Designing a nanobody against ribosomal protein bL21

The target is the bacterial large ribosomal subunit protein bL21.

Target sequence: MSYAIIETGGKQYRVEVGRFYDVELLEAEPDSKLTIDKVLFANLDGDISIGQPIVDNASVEVTVLRHLKAKKVIVYKMRPKKKTRRKNGHRQPLSRIMVEAINLSGKAA

Starting nanobody, numbered sequentially along the chain: QVQLQESGGGLVQAGGSLRLSCAASGSVSSRYILTWYRQAPGKQREWVATMGIEGPTDYASSVEGRFTLSRDNAKNTVYLQMNSLKPEDTAVYYCNLVQGGVHYWGQGTQVTVSS

In silico complex, binder last:
């Protein structure tokens, strides 16, 4: 089984080829191809590379499918002496990416 | 090497349905990503729908609820069922297959939706 742990937007994601993931909003337009070089860990069919902190010569190729907003999260504020709660909605902007390849030193998955 | 052939396009009235096929031949495994794109005259290519390895699907908001991907693994063929068609769906539809990090493209099939 092949997978990598990547970092983008200050967050880390465990990714496999052929699956899509919702990551922190990327600047790229939909249908853009991107290469993610911040690879913290890679396992290509048992060939393990551990980043210190980044795995050298590793990359993950993705296509941006679309941009979206995460599911709405309701944040409650409780105020003394009021009977009602104040609701604040927040939806994190995200990009959906399709992971197309994981590369390590000329190997791909 | 992989070859793709789209089929199933044609002329249909608004509200009608078509089913597009993308048949893959050659050195095709069961582990590929298949994407439908479309391009109307004078417009940029637009993502329509993607089927990942082992079946996750996603759709552009303009077609969600109307278009459905399915796959026949025995024939290495992915279908795009297009229902409730609208004139704005008029375009040449292309399939793209990704296997081993390599992209393959079909020649496209014309879909024309009259009002």
């Amino acid at each position: 089984m092949s997978y990598a742990i990547i970092e983008t937007g200050g967050k880390q994601y465990r990714v496999e080829v052929g699956r899509f993931y919702d990551v922190e909003l990327l600047e790229a337009e939909p249908d853009s191809k991107l290469t993610i070089d911040k690879v913290l860990f890679a396992n290509l069919d048992g060939d393990i590379s551990i980043g210190q902190p980044i795995v050298d010569n590793a990359s993950v190729e993705v296509t941006v499918l679309r941009h979206l907003k995460a599911k709405k999260v309701i944040v409650y504020k409780m105020r003394p002496k009021k009977k009602t709660r104040r609701k604040n909605g927040h939806r994190q902007p995200l990009s959906r990416i399709m992971v197309e390849a994981i590369n390590l030193s000329g190997k791909a998955a | 090497q992989v070859q793709l052939q789209e089929s199933g396009g044609g002329l249909v009235q608004a509200g009608g349905s078509l089913r597009l096929s993308c048949a893959a031949s050659g050195s095709v495994s069961s582990r590929y990503i298949l994407t439908w794109y479309r391009q109307a005259p004078g417009k940029q290519r637009e993502w329509v729908a993607t089927m990942g390895i082992e079946g996750p699907t996603d759709y552009a908001s303009s077609v969600e609820g109307r278009f459905t991907l399915s796959r026949d693994n025995a024939k290495n063929t992915v279908y795009l069922q297009m229902n409730s068609l609208k004139p704005e769906d008029t375009a040449v539809y292309y399939c793209n297959l990704v296997q081993g990090g390599v992209h393959y493209w079909g020649q496209g099939t014309q879909v024309t939706v009259s009002s």

All structures and binding outcomes here are computed from models of the complex, not measured.

What happens when the nanobody's CDR2 changes from Y to G at position 59?

Result: Predicted binding is improved, and the replacement is kept. The tyrosine only grazed the target's R66, whereas the glycine hydrogen-bonds to it through the backbone. The gain may reflect a small shift in the main chain.

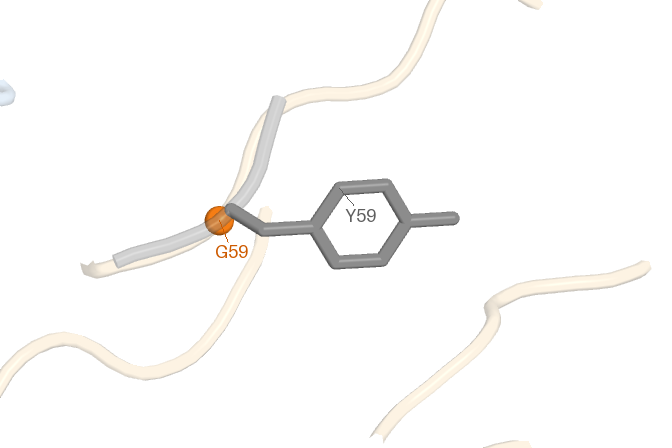
Y to G at position 59, with the old side chain in gray and the new residue in orange; target residues are blue in close-ups, but none is near enough to appear here. These views use one predicted model apiece and draw its polar contacts as dashes; the discussion ignores those that don't recur across predictions.

How does G to K at position 52, also in CDR2, fare?

Result: The candidate scores far below the best design so far. The glycine lay lightly against the target's G18, F20 and M98, and with lysine the binder cannot be placed reliably. There is probably no room here for a long, charged side chain.

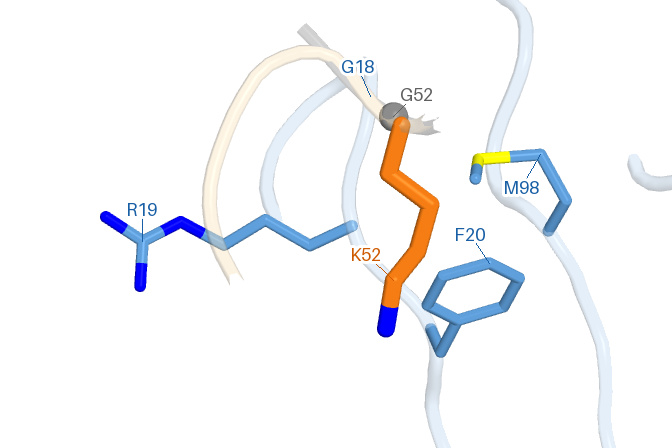
G to K at position 52, overlaid on the earlier pose, with target G18, R19, F20 and M98.

What does G to P at position 101 do in CDR3?

Result: The modelled interaction gets weaker. The glycine brushed the target's E61, E100 and A101, but proline keeps no consistent contact, and the binder's V98 loses its packing against target E100. Proline restricts the backbone and may reshape the loop.

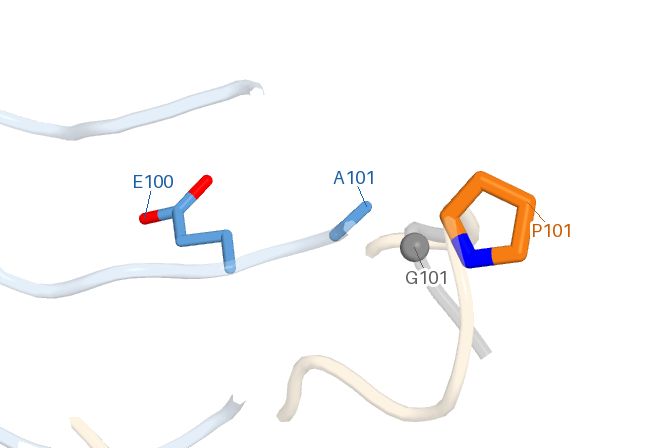
G to P at position 101, with target E100 and A101.

What follows from D to T at position 58 in CDR2?

Result: The modelled interaction gets stronger, and this candidate becomes the best design so far. The aspartate rested on the target's F20 and formed salt bridges with R66 and R96. Threonine gives up the charge pairing but lies against both F20 and R96 and hydrogen-bonds to R96, while the binder's T50 loses its packing on F20. A hydroxyl paired with a methyl seems to suit this partly aromatic, partly charged patch.

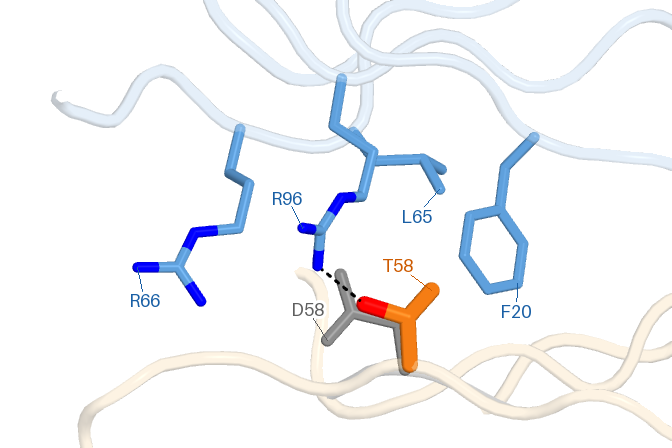
D to T at position 58, with target F20, L65, R66 and R96.

How do I to V at position 53 and G to V at position 59 work together?

Result: Predicted binding is reduced. The shorter V53 keeps its packing and backbone hydrogen bond with the target's G18 but no longer reaches V17. V59 retains the backbone bond to target R66. Neither CDR2 replacement can be blamed alone.

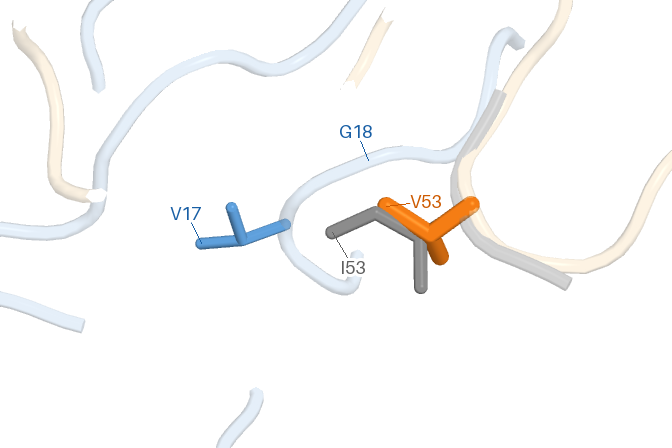
I to V at position 53, with target V17 and G18.

What is the effect of P to D at position 56 in CDR2?

Result: Predicted binding is essentially unchanged, so the proline stays. Aspartate sits against the target's F20, as proline did, and adds a salt bridge with R19. The cost of stripping water from the charges may offset their attraction.

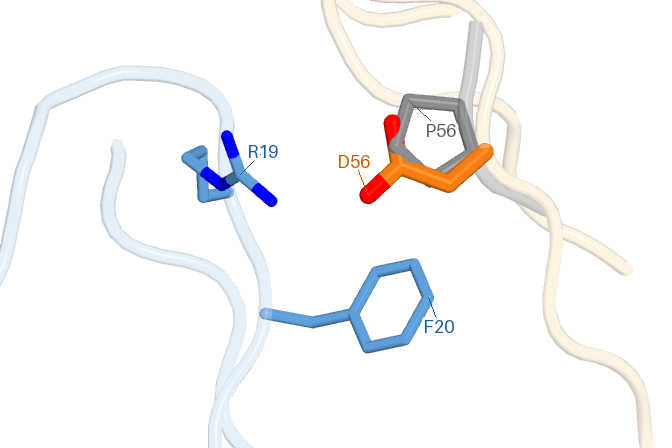
P to D at position 56, with target R19 and F20.

And T to V at position 57, next along the loop?

Result: The candidate scores about level with the best design so far and is not kept. Both side chains merely skim the target's F20, so exchanging a hydroxyl for a methyl seems to matter little.

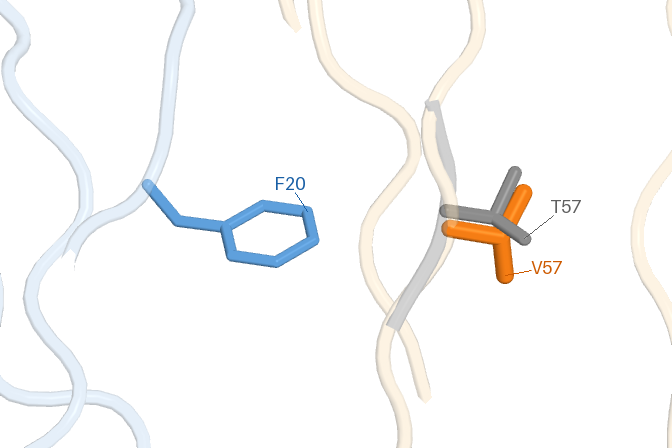
T to V at position 57, with target F20.

What comes of R to H at position 31 in CDR1?

Result: The modelled interaction weakens. Arginine made glancing contact with the target's V17, and the shorter histidine has no lasting contact. So faint a touch does not fully explain the loss.

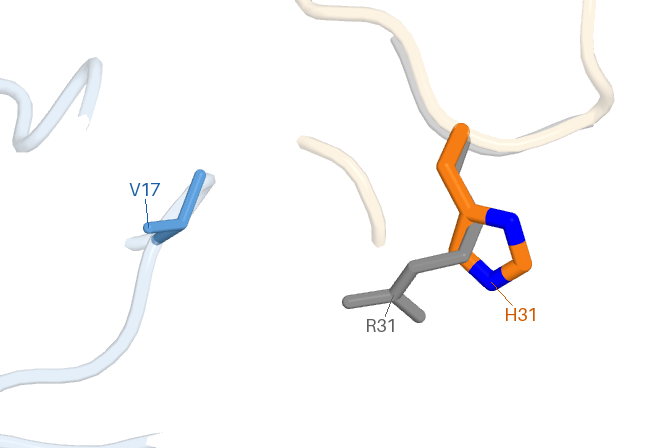
R to H at position 31, with target V17.

What about E to D at position 54 with G to A at position 101?

Result: Predicted binding hardly moves, and the pair is set aside. In CDR2, D54 forms a salt bridge with the target's R19, which the glutamate only brushed. In CDR3, alanine grazes target A101 as well as E100. The binder's I53 loses its packing against target V17, so gains and losses may cancel.

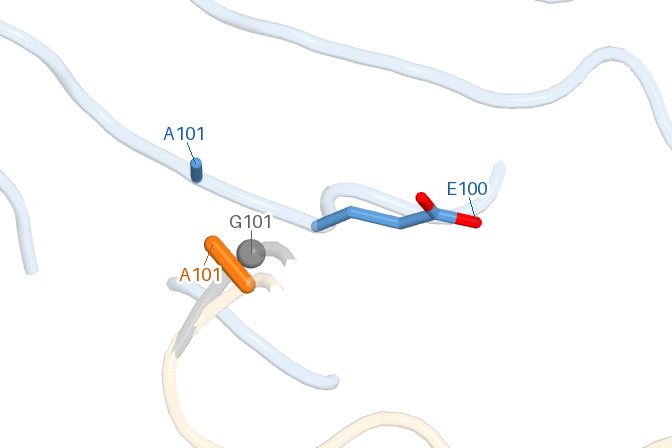
G to A at position 101, with target E100 and A101.

How does the design respond to T to V at position 58?

Result: Predicted binding is sharply reduced. Threonine lay against the target's F20 and R96, whereas the valine candidate yields no trustworthy complex. Valine has nearly the same shape but no hydroxyl, which suggests that the hydrogen bond to R96 is important.

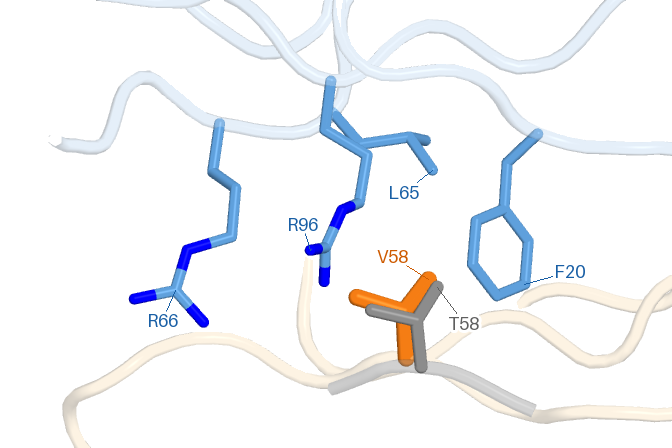
T to V at position 58, with target F20, L65, R66 and R96.

What does H to D at position 103 in CDR3 bring?

Result: This candidate falls far below the best design so far. Histidine leaned on the target's K33 and hydrogen-bonded to E100, but with aspartate the binder's position is uncertain. Although a carboxylate could attract K33, repulsion from E100 probably dominates.

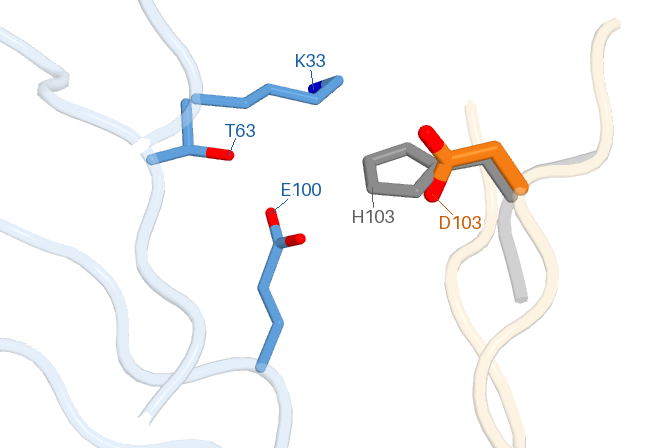
H to D at position 103, overlaid on the earlier pose, with target K33, T63 and E100.

What if I to V at position 53 is combined with P to D at position 56?

Result: The candidate scores above the best design so far, and both replacements are carried forward. V53 holds on to the target's G18 through packing and a backbone hydrogen bond but lets go of V17. D56 rests on target F20, this time without a salt bridge to R19. The contacts do not explain the gain. D56 alone made little difference and V53 was not tried alone, so the credit belongs to the pair.

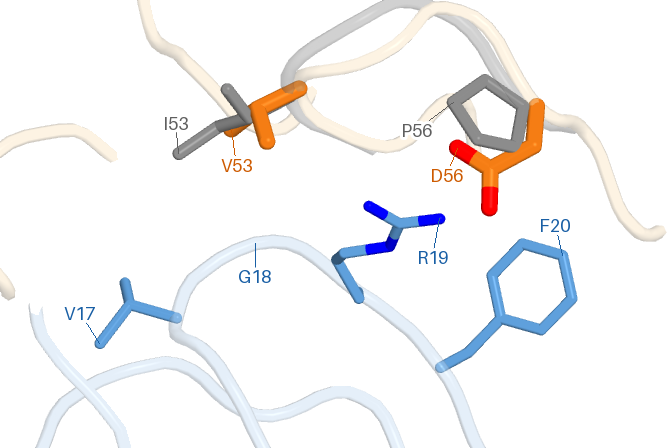
I to V at position 53 and P to D at position 56, with target V17, G18, R19 and F20.

How does T to N at position 50 in CDR2 turn out?

Result: The modelled interaction gets much weaker. Threonine only just reached the target's L65 and M98, while asparagine presses against L65. In the framework, W47 gains a hydrogen bond to the backbone of target L65 but loses its packing on R66, and R45 loses its salt bridge with target D31. The larger polar side chain may push the framework out of position.

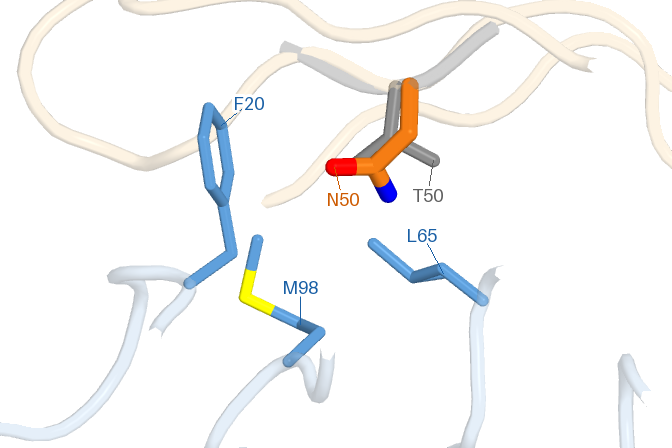
T to N at position 50, with target F20, L65 and M98.

What happens with I to F at position 33 and T to S at position 58?

Result: Predicted binding drops steeply. In CDR1, phenylalanine covers the same target residues as isoleucine: G18, M98 and E100. Serine keeps the hydrogen bond to target R96 and the contact with F20 but no longer packs against R96, and the binder's T50 settles onto F20. The bulky ring, the missing methyl or both could be responsible.

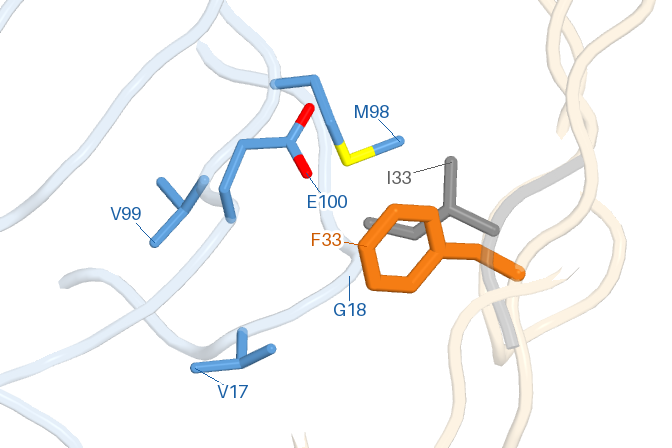
I to F at position 33, with target V17, G18, M98, V99 and E100.

What about V to F at position 53 alongside T to A at position 57?

Result: The modelled interaction stays about as strong, and neither replacement is kept. F53 reaches the target's V17 while preserving the packing and backbone bond with G18. A57, like threonine, only skims target F20. The added hydrophobic contact brings no net benefit in this pairing.

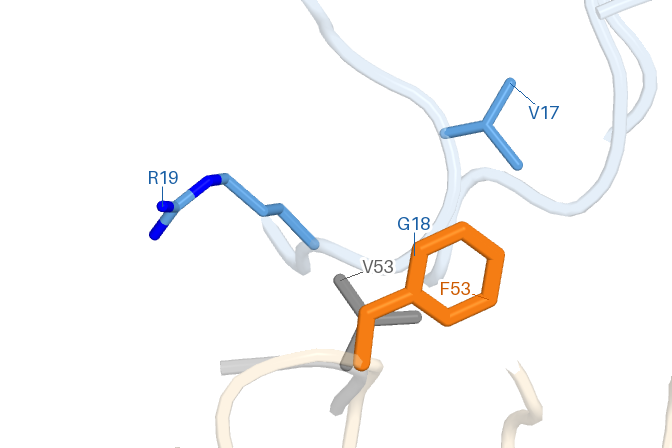
V to F at position 53, with target V17, G18 and R19.

What is the effect of T to G at position 58?

Result: Predicted binding is greatly reduced. Without a side chain, the packing and hydrogen bond with the target's R96 disappear, and only a faint touch on F20 remains. Taken with the other variants here, this suggests that threonine supplies both useful bulk and a polar partner.

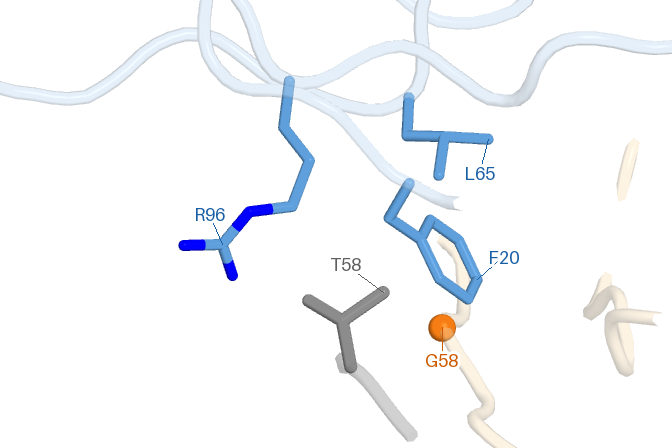
T to G at position 58, with target F20, L65 and R96.

What does G to Y at position 59, restoring the starting residue, do?

Result: The candidate scores much the same as the best design so far, and glycine stays. Tyrosine now makes the same backbone hydrogen bond to the target's R66. That bond does not require glycine, and its earlier advantage may have depended on neighbors that have since changed.

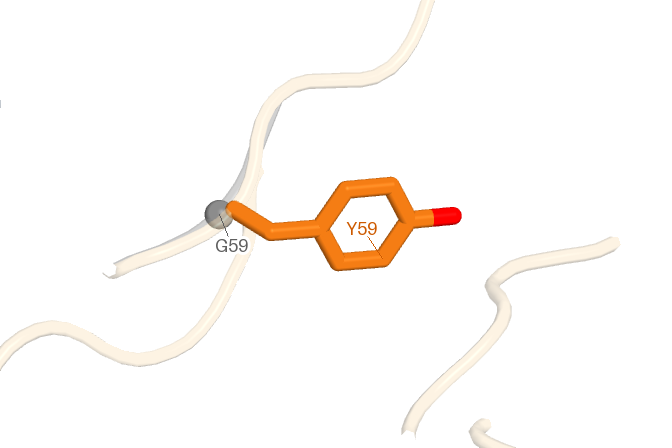
G to Y at position 59, with no target residue near enough to be drawn.

How does I to D at position 33 fare?

Result: The modelled interaction becomes far weaker. Isoleucine nestled against the target's G18, M98 and E100, and aspartate leaves no dependable binding arrangement. It probably both removes hydrophobic packing and puts a negative charge beside E100.

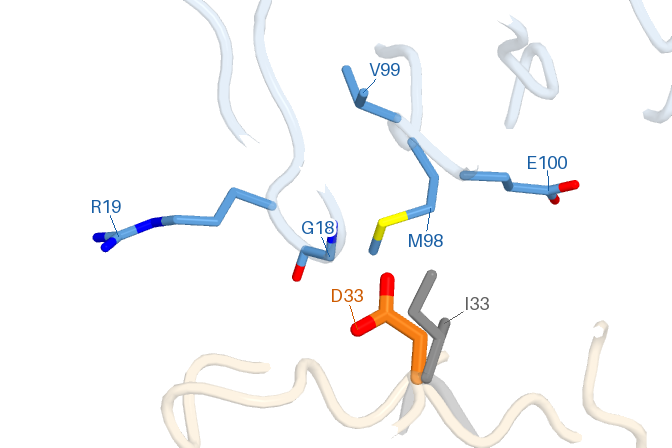
I to D at position 33, overlaid on the earlier pose, with target G18, R19, M98, V99 and E100.

What follows from V to A at position 53?

Result: Predicted binding is about unchanged, so valine stays. Alanine keeps the packing and backbone bond with the target's G18. Elsewhere, the binder's R31 gains a hydrogen bond to the backbone of target V17, and its V98 packs against target E100. Position 53 seems to work mainly through its backbone.

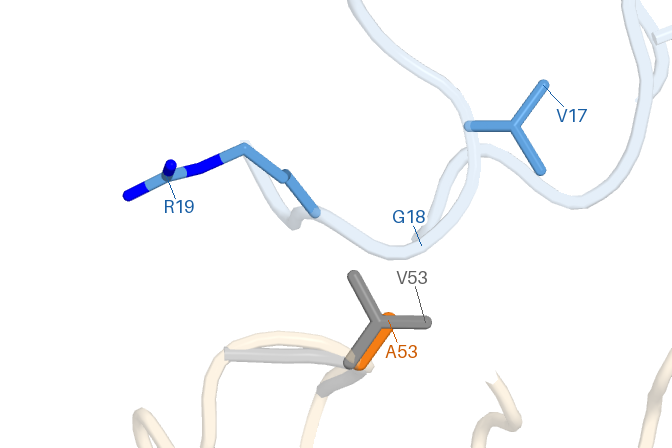
V to A at position 53, with target V17, G18 and R19.

The best design overall carries I to V at position 53, P to D at position 56, D to T at position 58 and Y to G at position 59, all in CDR2. Its predicted binding is far better than that of the starting nanobody, and its interface is modelled with confidence.

Final sequence: QVQLQESGGGLVQAGGSLRLSCAASGSVSSRYILTWYRQAPGKQREWVATMGVEGDTTGASSVEGRFTLSRDNAKNTVYLQMNSLKPEDTAVYYCNLVQGGVHYWGQGTQVTVSS

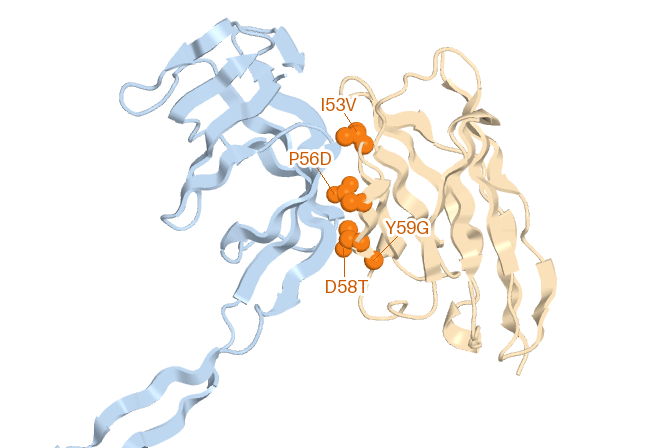
The final complex, with the target in pale blue, the binder in pale orange and the side chains that differ from the start as orange spheres.

So what does this target want from a binder? The predictions favor threonine at binder position 58, to pack against the target's F20 and R96 and hydrogen-bond to R96. They also favor the hydrophobic I33 against target G18, M98 and E100, and H103 as a hydrogen-bond partner for E100. Binder positions 53 and 59 make backbone bonds to target G18 and R66 and accept side chains of varied size, while D56, favored together with V53, rests on F20. In the framework, left unedited throughout, Y37 and R45 hold target D31, and W47 lies against L65 and R66.

The predictions disfavor aspartate at binder positions 33 and 103 near the target's E100, valine or glycine at 58, lysine in place of the tiny G52, asparagine at 50, proline at 101 and histidine at 31. Candidates that add a salt bridge to target R19 show no predicted gain.